# Fitting a helical minibinder to a Haloarchaeobius protein

A tryptophan on one of the target's helices is the landmark of this site, offering a broad aromatic face beside an arginine and near an aspartate. The target is a Haloarchaeobius protein annotated as a Tat (twin-arginine translocation) pathway signal sequence, possibly represented here by just one domain.

Target sequence: MPQDSSTTRRSVLAGGAAALAGLAGCLGGNQVQKSEPNQDGEGTLGELRWILEETHGMSVTSMTYSDEVVTLEYESQASDRAESRDEIGQVISSYGLIIDSGGPSTRLEAAIADRFESQAEEYHVEATWVDQWRSGEMSDALVAQRVFNTRRFPESATE

Starting binder, 64 residues: SPSAELRRRFLRLVRLLRRVIPTADRATQRELYRLVTDTFWRALQSYDDGAGGSLEELRRRAAR

The predicted pose of the binder on its target:
């Protein structure tokens, strides 16, 4: 699909052994590939995708990484705002675990697909919010509330 | 404080997870990640309960 071509071609080269076997059509672009938990102890973005998909059962349709930003898109399974908040919580906590384990990202940007009508469309998480929570420096503010403050709602829901 | 206790528990669980996960089977890996991420999520919410209301509710009041 043309939309897949907007990502860098380096992940295509990482999967290039299959493409060298003539399967160029199997490339979903430069997605972060899910990886089994690693043995060197550091968090990775492949592990993040693994947690979201395997532990939380999320339907991740796109996860890319560029300029220290993870860009995540998933199809929501929520039918109300409480369930949507729980899905966001799964992303926050999984991202936070990876950042706390040395993951390389400074920011995660999420887009929510397959939404119910009033559901939030986007949000983001800053790694520094997780770091400040871990250190105790920002104990009077919750990382969850900061993330919820970044939610963007469709026009009909905010009016 | 309860939030400090949850933070310490989270840090202990992460260390346990990193030692165990490479040799655990797939089902155990899923459950360990769930335990750790559920603990983290609970810790992230702990300060909101002390205020007696959610930030969303406060913003709705202010927006009226």
């Amino acid at each position: 699909m043309p939309q897949d071509s907007s990502t860098t071609r380096r992940s295509v080269l990482a999967g290039g052994a299959a493409a060298l076997a003539g399967l160029a059509g199997c490339l979903g672009g430069n997605q972060v590939q899910k990886s089994e938990p690693n043995q060197d102890g550091e968090g990775t973005l492949g592990e993040l995708r693994w947690i979201l998909e395997e532990t939380h059962g999320m339907s991740v349709t796109s996860m890319t990484y560029s300029d220290e930003v993870v860009t995540l898109e998933y199809e929501s399974q929520a039918s109300d705002r409480a369930e949507s908040r729980d899905e966001i919580g799964q992303v926050i906590s999984s991202y936070g675990l990876i950042i706390d384990s040395g993951g390389p990202s400074t920011r995660l940007e999420a887009a929510i697909a397959d939404r119910f009508e009033s559901q939030a469309e986007e949000y983001h998480v800053e790694a520094t919010w997780v770091d400040q929570w871990r250190s105790g420096e920002m104990s009077d503010a919750l990382v969850a509330q900061r993330v919820f403050n970044t939610r963007r709602f469709p026009e009909s829901a905010t009016e | 404080s309860p939030s400090a206790e949850l933070r310490r528990r989270f840090l202990r669980l992460v260390r346990l997870l990193r030692r165990v996960i490479p040799t655990a089977d797939r089902a155990t890996q899923r459950e360990l990640y769930r335990l750790v991420t559920d603990t983290f999520w609970r810790a992230l919410q702990s300060y909101d309960d002390g205020a007696g209301g959610s930030l969303e509710e406060l913003r709705r009041r202010a927006a009226r």

That tryptophan is W133. The binder's first two helices both touch it, and they also reach target L97, a patch around W50 and a loop containing P37. Every structure and every verdict on binding is a computational call rather than a measurement. Each mutant is made from, and compared with, the parent, meaning the best design so far. Mutations always refer to the binder.

## 1. L55S

The predicted affinity class for L55S is unaltered. Position 55 lies on binder helix 3, where neither leucine nor the smaller, polar serine makes lasting contact with the target. That distance from the interface probably explains the tolerance. The parent stays.

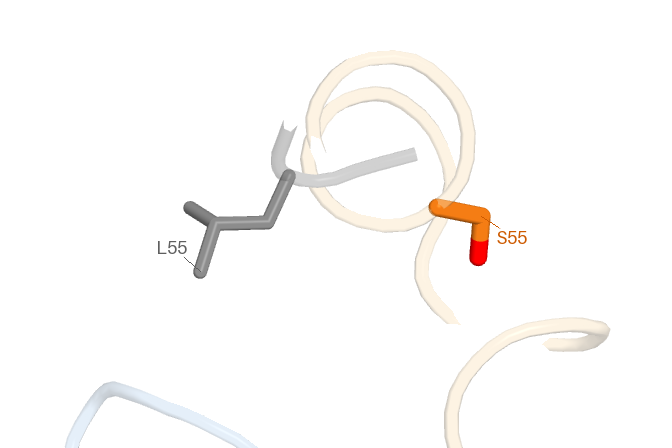
L55S, with the old binder laid onto the new pose and no target residue near enough to draw; close-ups show old side chains gray, new ones orange and target residues blue. Only one of the repeated predictions is pictured each time, with dashes for its possible hydrogen bonds; the text follows the consensus of the predictions, so the two can differ.

## 2. F40L and R59E

Predicted binding strength for the F40L, R59E mutant seems level with the parent's. On helix 2, leucine keeps the phenylalanine's contacts with target S93 and W133 but no longer reaches G96. On helix 3, the new glutamate forms a salt bridge with target R151. A loss and a gain may cancel, or both may be unimportant. Neither mutation is kept.

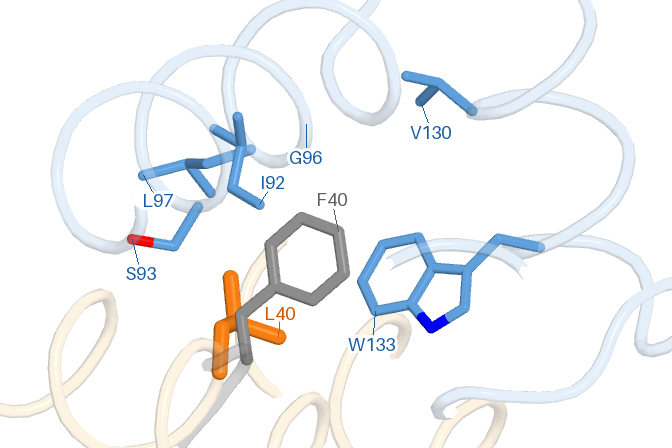
F40L among target S93, G96, L97 and W133.

## 3. Y33L

Against the parent, Y33L is predicted to make a poorer binder. This helix 2 tyrosine rests against target P37, E47, W50, I51, T55 and L97, and hydrogen-bonds to E47. Leucine retains only W50, I51 and T55, suggesting that hydrophobicity cannot replace the ring's reach and its hydroxyl. Tyrosine stays.

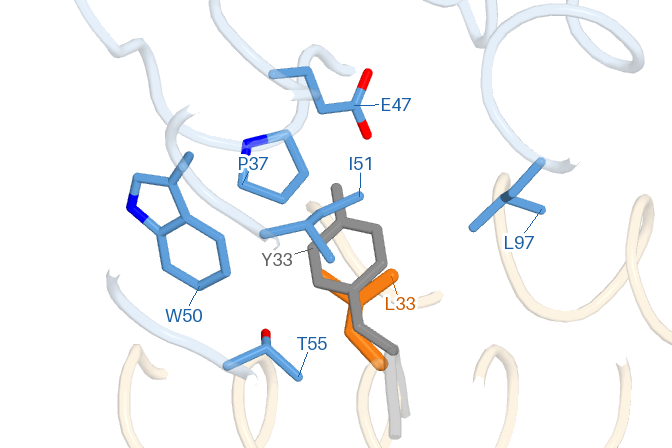
Y33L with target P37, E47, W50, I51, T55 and L97.

## 4. L11F and E56N

Modeling suggests that, with L11F and E56N, the binder retains its affinity. On helix 1, leucine touches target R134, while the larger phenylalanine also reaches D100 and W133. Binder position 56, on helix 3, remains off the interface. The binder shifts and its F10 leaves target W133, so one ring may simply replace another. The parent is unchanged.

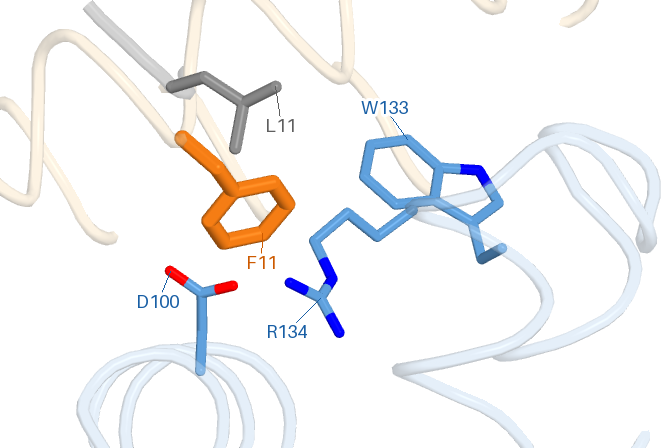
L11F beside target D100, W133 and R134.

## 5. P22A and E56D

The P22A, E56D form is expected to grip the target less tightly. The helix 1 proline touches target Q39, and alanine adds P37 and N38, while binder position 56 still has no stable partner. These local contacts do not explain the decline. Proline's rigidity might help shape the end of the helix, but neither mutation is tested alone, and both are dropped.

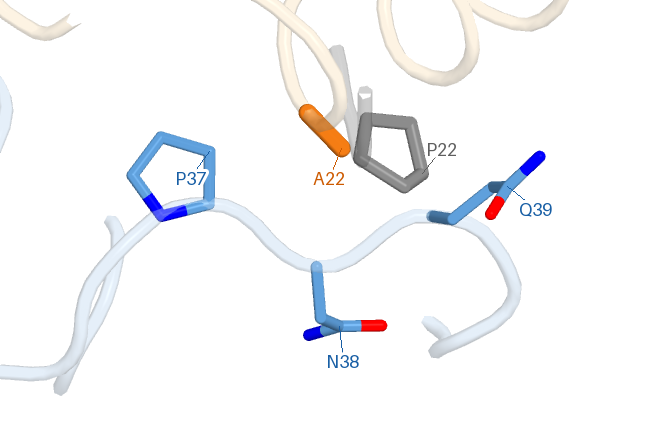
P22A next to target P37, N38 and Q39.

## 6. D49Y

For D49Y, the computed affinity class is improved. A negative charge in the loop after binder helix 2 gives way to a neutral aromatic ring. Neither residue holds a consistent contact with the target in these structures, so the contacts leave the gain unexplained. This mutant becomes the parent.

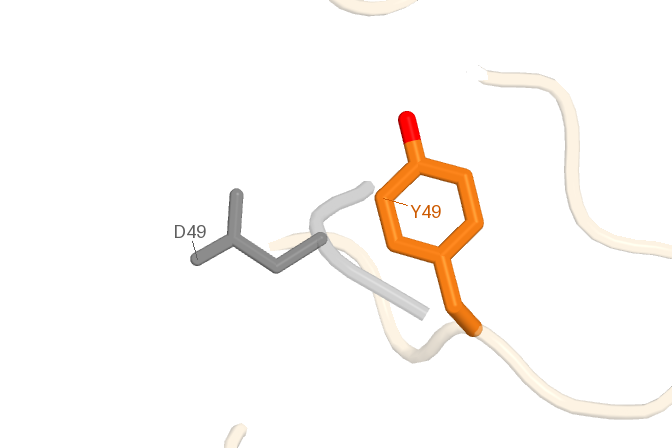
D49Y, with the old binder laid onto the new pose and no target residue within drawing range.

## 7. R18D and Q29W

Predicted binding for the R18D, Q29W mutant is far weaker than for the parent. In the parent, R18 on helix 1 forms a salt bridge with target E47 and hydrogen-bonds to S101, while Q29 on helix 2 touches target P37. The mutant cannot be placed reliably, so its contacts are unknown. Aspartate could repel E47 and tryptophan could crowd the target loop, but their effects cannot be separated. Both are discarded.

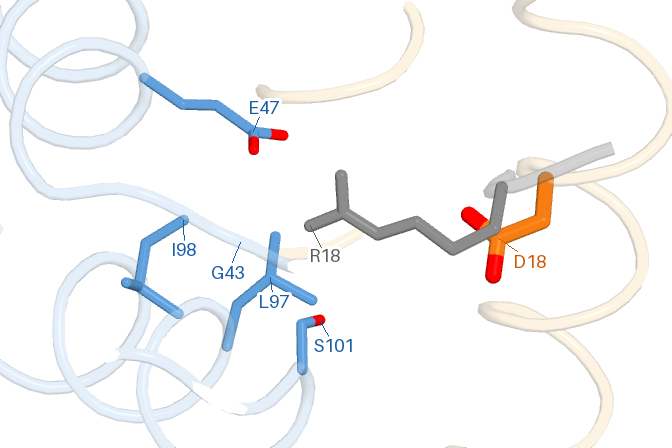
R18D laid onto the earlier design's pose, near target E47, L97 and S101.

## 8. A43G

A43G is predicted to leave the binder poorer than its parent. The helix 2 alanine sits against target W133, whereas glycine offers a backbone hydrogen bond to it. Binder F10, V14 and L17 also lose touch with target L97. In this parent, the missing methyl group may cost packing or loosen the helix. The mutation is not adopted.

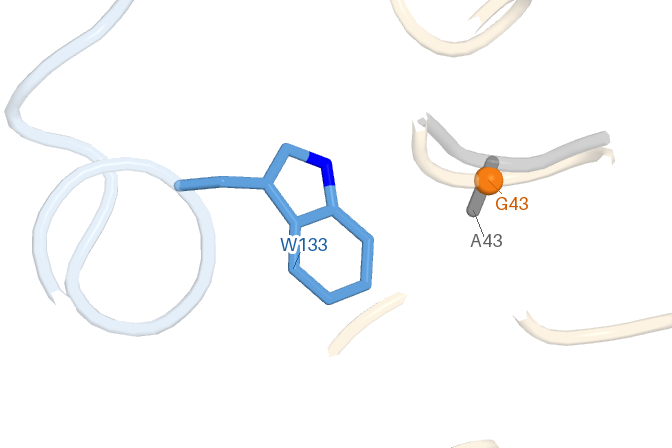
A43G beside target W133.

## 9. V36I

Upon V36I, modeling suggests that affinity holds about steady. Both branched side chains lean from helix 2 onto target L97, and isoleucine's extra carbon finds no new partner. Elsewhere, binder L11 gains target W133 while helix 1 loses contacts with L97. Valine remains.

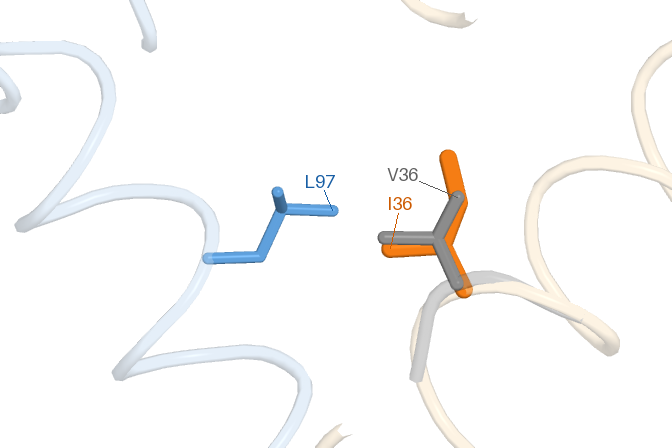
V36I against target L97.

## 10. A43K

The A43K form has a looser predicted grip on the target. Lysine trades alanine's contact with target W133 for a salt bridge with D140. The binder moves, and its Y47 parts from target L142. The new charge pair apparently does not repay the cost of fitting a long side chain here, and the parent stands.

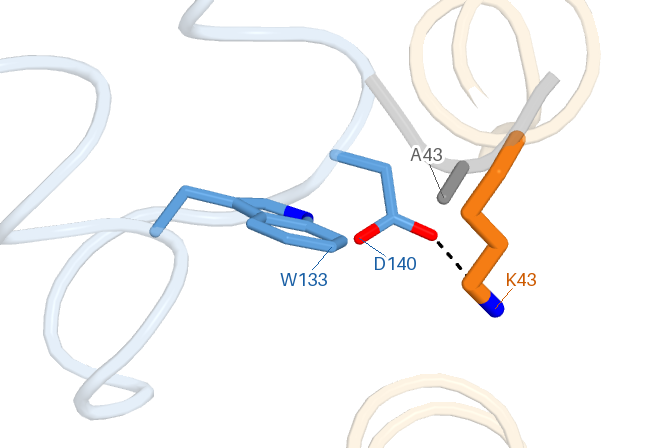
A43K with target W133 and D140.

## 11. V14Y and W41N

Predicted affinity for V14Y with W41N is severely compromised. In the parent, V14 on helix 1 touches target L97, and W41 on helix 2 lies against target G89, I92, A144 and F148. No trustworthy arrangement emerges for the mutant. Small, polar asparagine seems ill suited to that hydrophobic patch, although a bulky tyrosine at position 14 could also be responsible. Neither is kept.

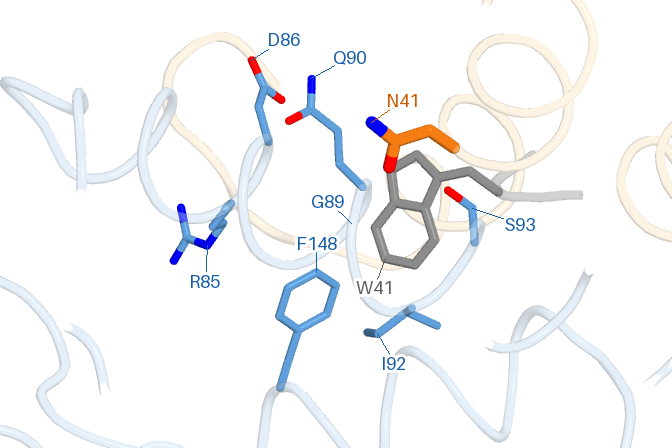
W41N with nearby target residues, including G89, I92 and F148.

## 12. A24T

Computed binding strength for the A24T mutant seems on a par with the parent's. Position 24 is in the loop joining binder helices 1 and 2. Neither alanine nor threonine settles against the target, so the added hydroxyl probably has little to contribute. The parent carries on.

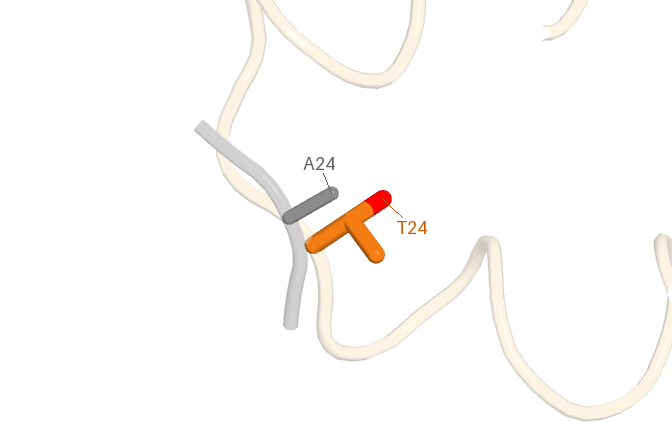
A24T, with no target residue close enough to show.

## 13. F40M and Y47G

Against the parent, F40M with Y47G is predicted to make a better binder. Methionine meets the same target residues as phenylalanine: S93, G96, L97 and W133. In the binder loop, glycine gives up tyrosine's contact with target L142 and only grazes D140. Binder S3 gains a hydrogen bond to target D140, though helix 1 loses contacts with L97.

A pliable methionine or a freer loop might let the binder settle more comfortably, but the credit belongs to the pair. Both enter the parent.

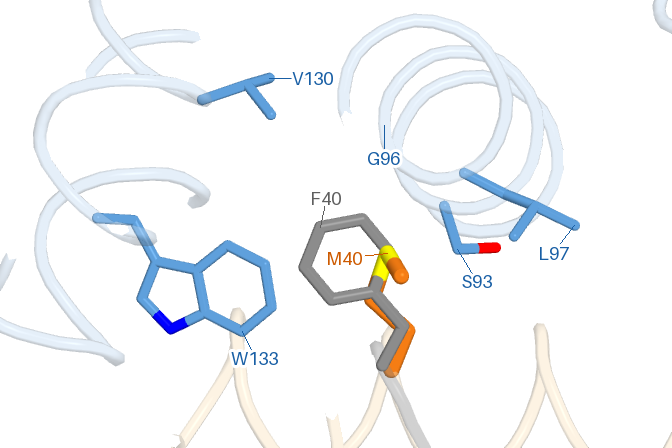
F40M among target S93, G96, L97, V130 and W133.

## 14. L11Q and Y49F

Modeling suggests that the binder loses affinity upon L11Q and Y49F. In the current parent, Y49 does reach the target, resting on W133 and D140 and hydrogen-bonding to both. Phenylalanine, which lacks the hydroxyl, keeps only the W133 packing. At binder position 11, glutamine swaps leucine's contacts with target W133 and R134 for a hydrogen bond to D100. Either change could matter, and both are dropped.

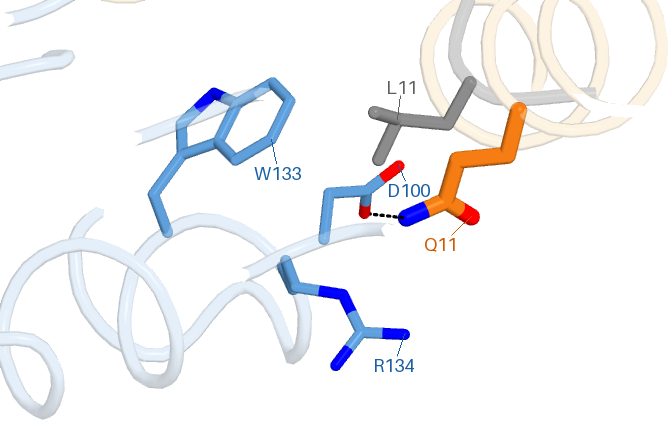
L11Q near target D100, W133 and R134.

## 15. R7V and Y33I

The R7V, Y33I form is predicted to grip the target far less tightly. On helix 1, valine still touches target W133 but loses arginine's hydrogen bonds to the backbone of W133 and R134. Isoleucine at binder position 33, like leucine before it, keeps only target W50, I51 and T55 and cannot hydrogen-bond to E47. Weakening two separate parts of the interface at once may explain the size of the drop. The parent stays.

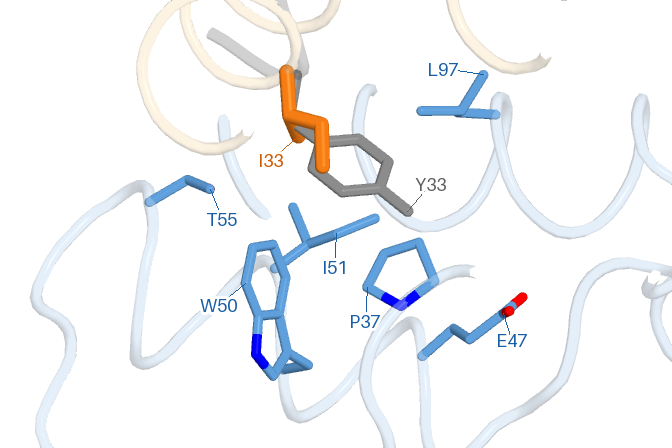
Y33I with target P37, E47, W50, I51, T55 and L97.

## 16. L16R and A43G

The modeled affinity class for L16R with A43G is improved. Position 16 on helix 1 has no persistent target partner as leucine or arginine. In this parent, A43 only brushes target D140 and A141, and glycine still brushes D140. Neighboring binder L44 gains packing against target D140 and a backbone-to-backbone hydrogen bond with A141.

A43G alone is unfavorable in mutant 8, where alanine lies against target W133. With that contact already gone, removing the methyl may allow a closer approach, though L16R could also contribute. Both mutations are carried forward.

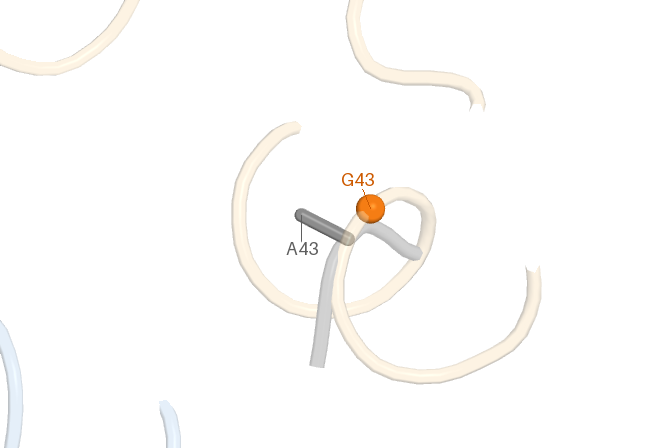
A43G, with no target residue near enough to appear.

## 17. P22K and Y49F

Predicted binding strength for the P22K, Y49F mutant seems lower than the parent's. Proline here touches target P37, N38 and Q39, while lysine keeps only Q39. Phenylalanine stays against target W133 and D140 but loses tyrosine's hydrogen bonds to them. Both losses are plausible causes, and neither mutation is retained.

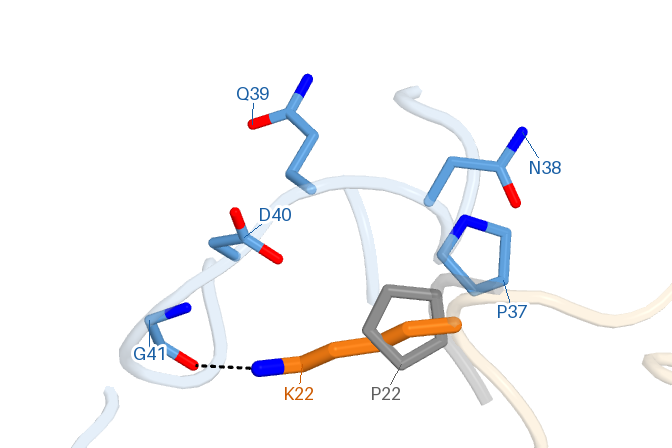
P22K alongside target P37, N38, Q39, D40 and G41.

## The resulting design

The best design overall is mutant 16, which carries L16R, F40M, A43G, Y47G and D49Y. Its predicted binding is far better than the starting binder's, and its interface is modeled with confidence.

Final sequence: SPSAELRRRFLRLVRRLRRVIPTADRATQRELYRLVTDTMWRGLQSGDYGAGGSLEELRRRAAR

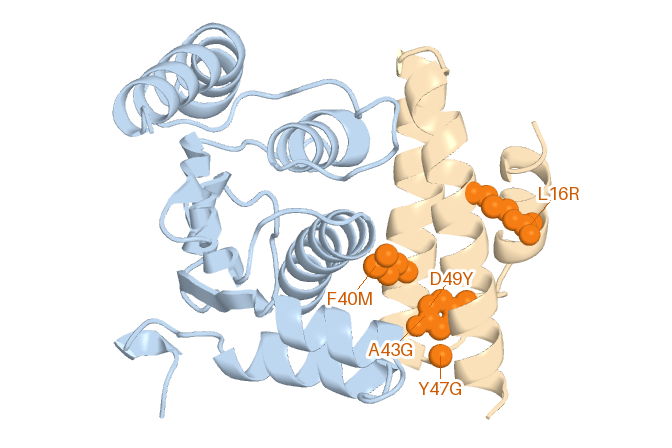
The whole final complex, with the target pale blue, the binder pale orange and side chains that differ from the start as orange spheres.

## What this target wants from a binder

The predictions favor a helix 2 that lays large side chains along the target. The clearest case is tyrosine at binder position 33, which spans target W50, I51, T55 and L97 while hydrogen-bonding to E47. Binder W41 covers the hydrophobic patch at target I92 and F148, although its only replacement comes paired with another mutation. Binder positions 36 and 40 are more forgiving among the hydrophobic residues tried: valine or isoleucine serves at 36, and phenylalanine, leucine or methionine at 40, with methionine in the best design.

Around this core, the favored designs keep binder R7 bonded to the backbone of target W133, binder R18 paired with target E47, and binder P22 against the target loop. They also keep a hydrophobic residue at binder position 11 and a tyrosine at 49 that can hydrogen-bond to target W133 and D140. Most of this evidence comes from double mutants, so the individual assignments are tentative.

The predictions argue against shorter aliphatic residues at binder position 33, lysine at 43, and combinations that reverse the charge at 18 or remove the ring at 41. Position 43 is best kept small, with the choice of alanine or glycine apparently depending on the rest of the binder. An added contact, even a salt bridge, is not enough reason to expect tighter binding.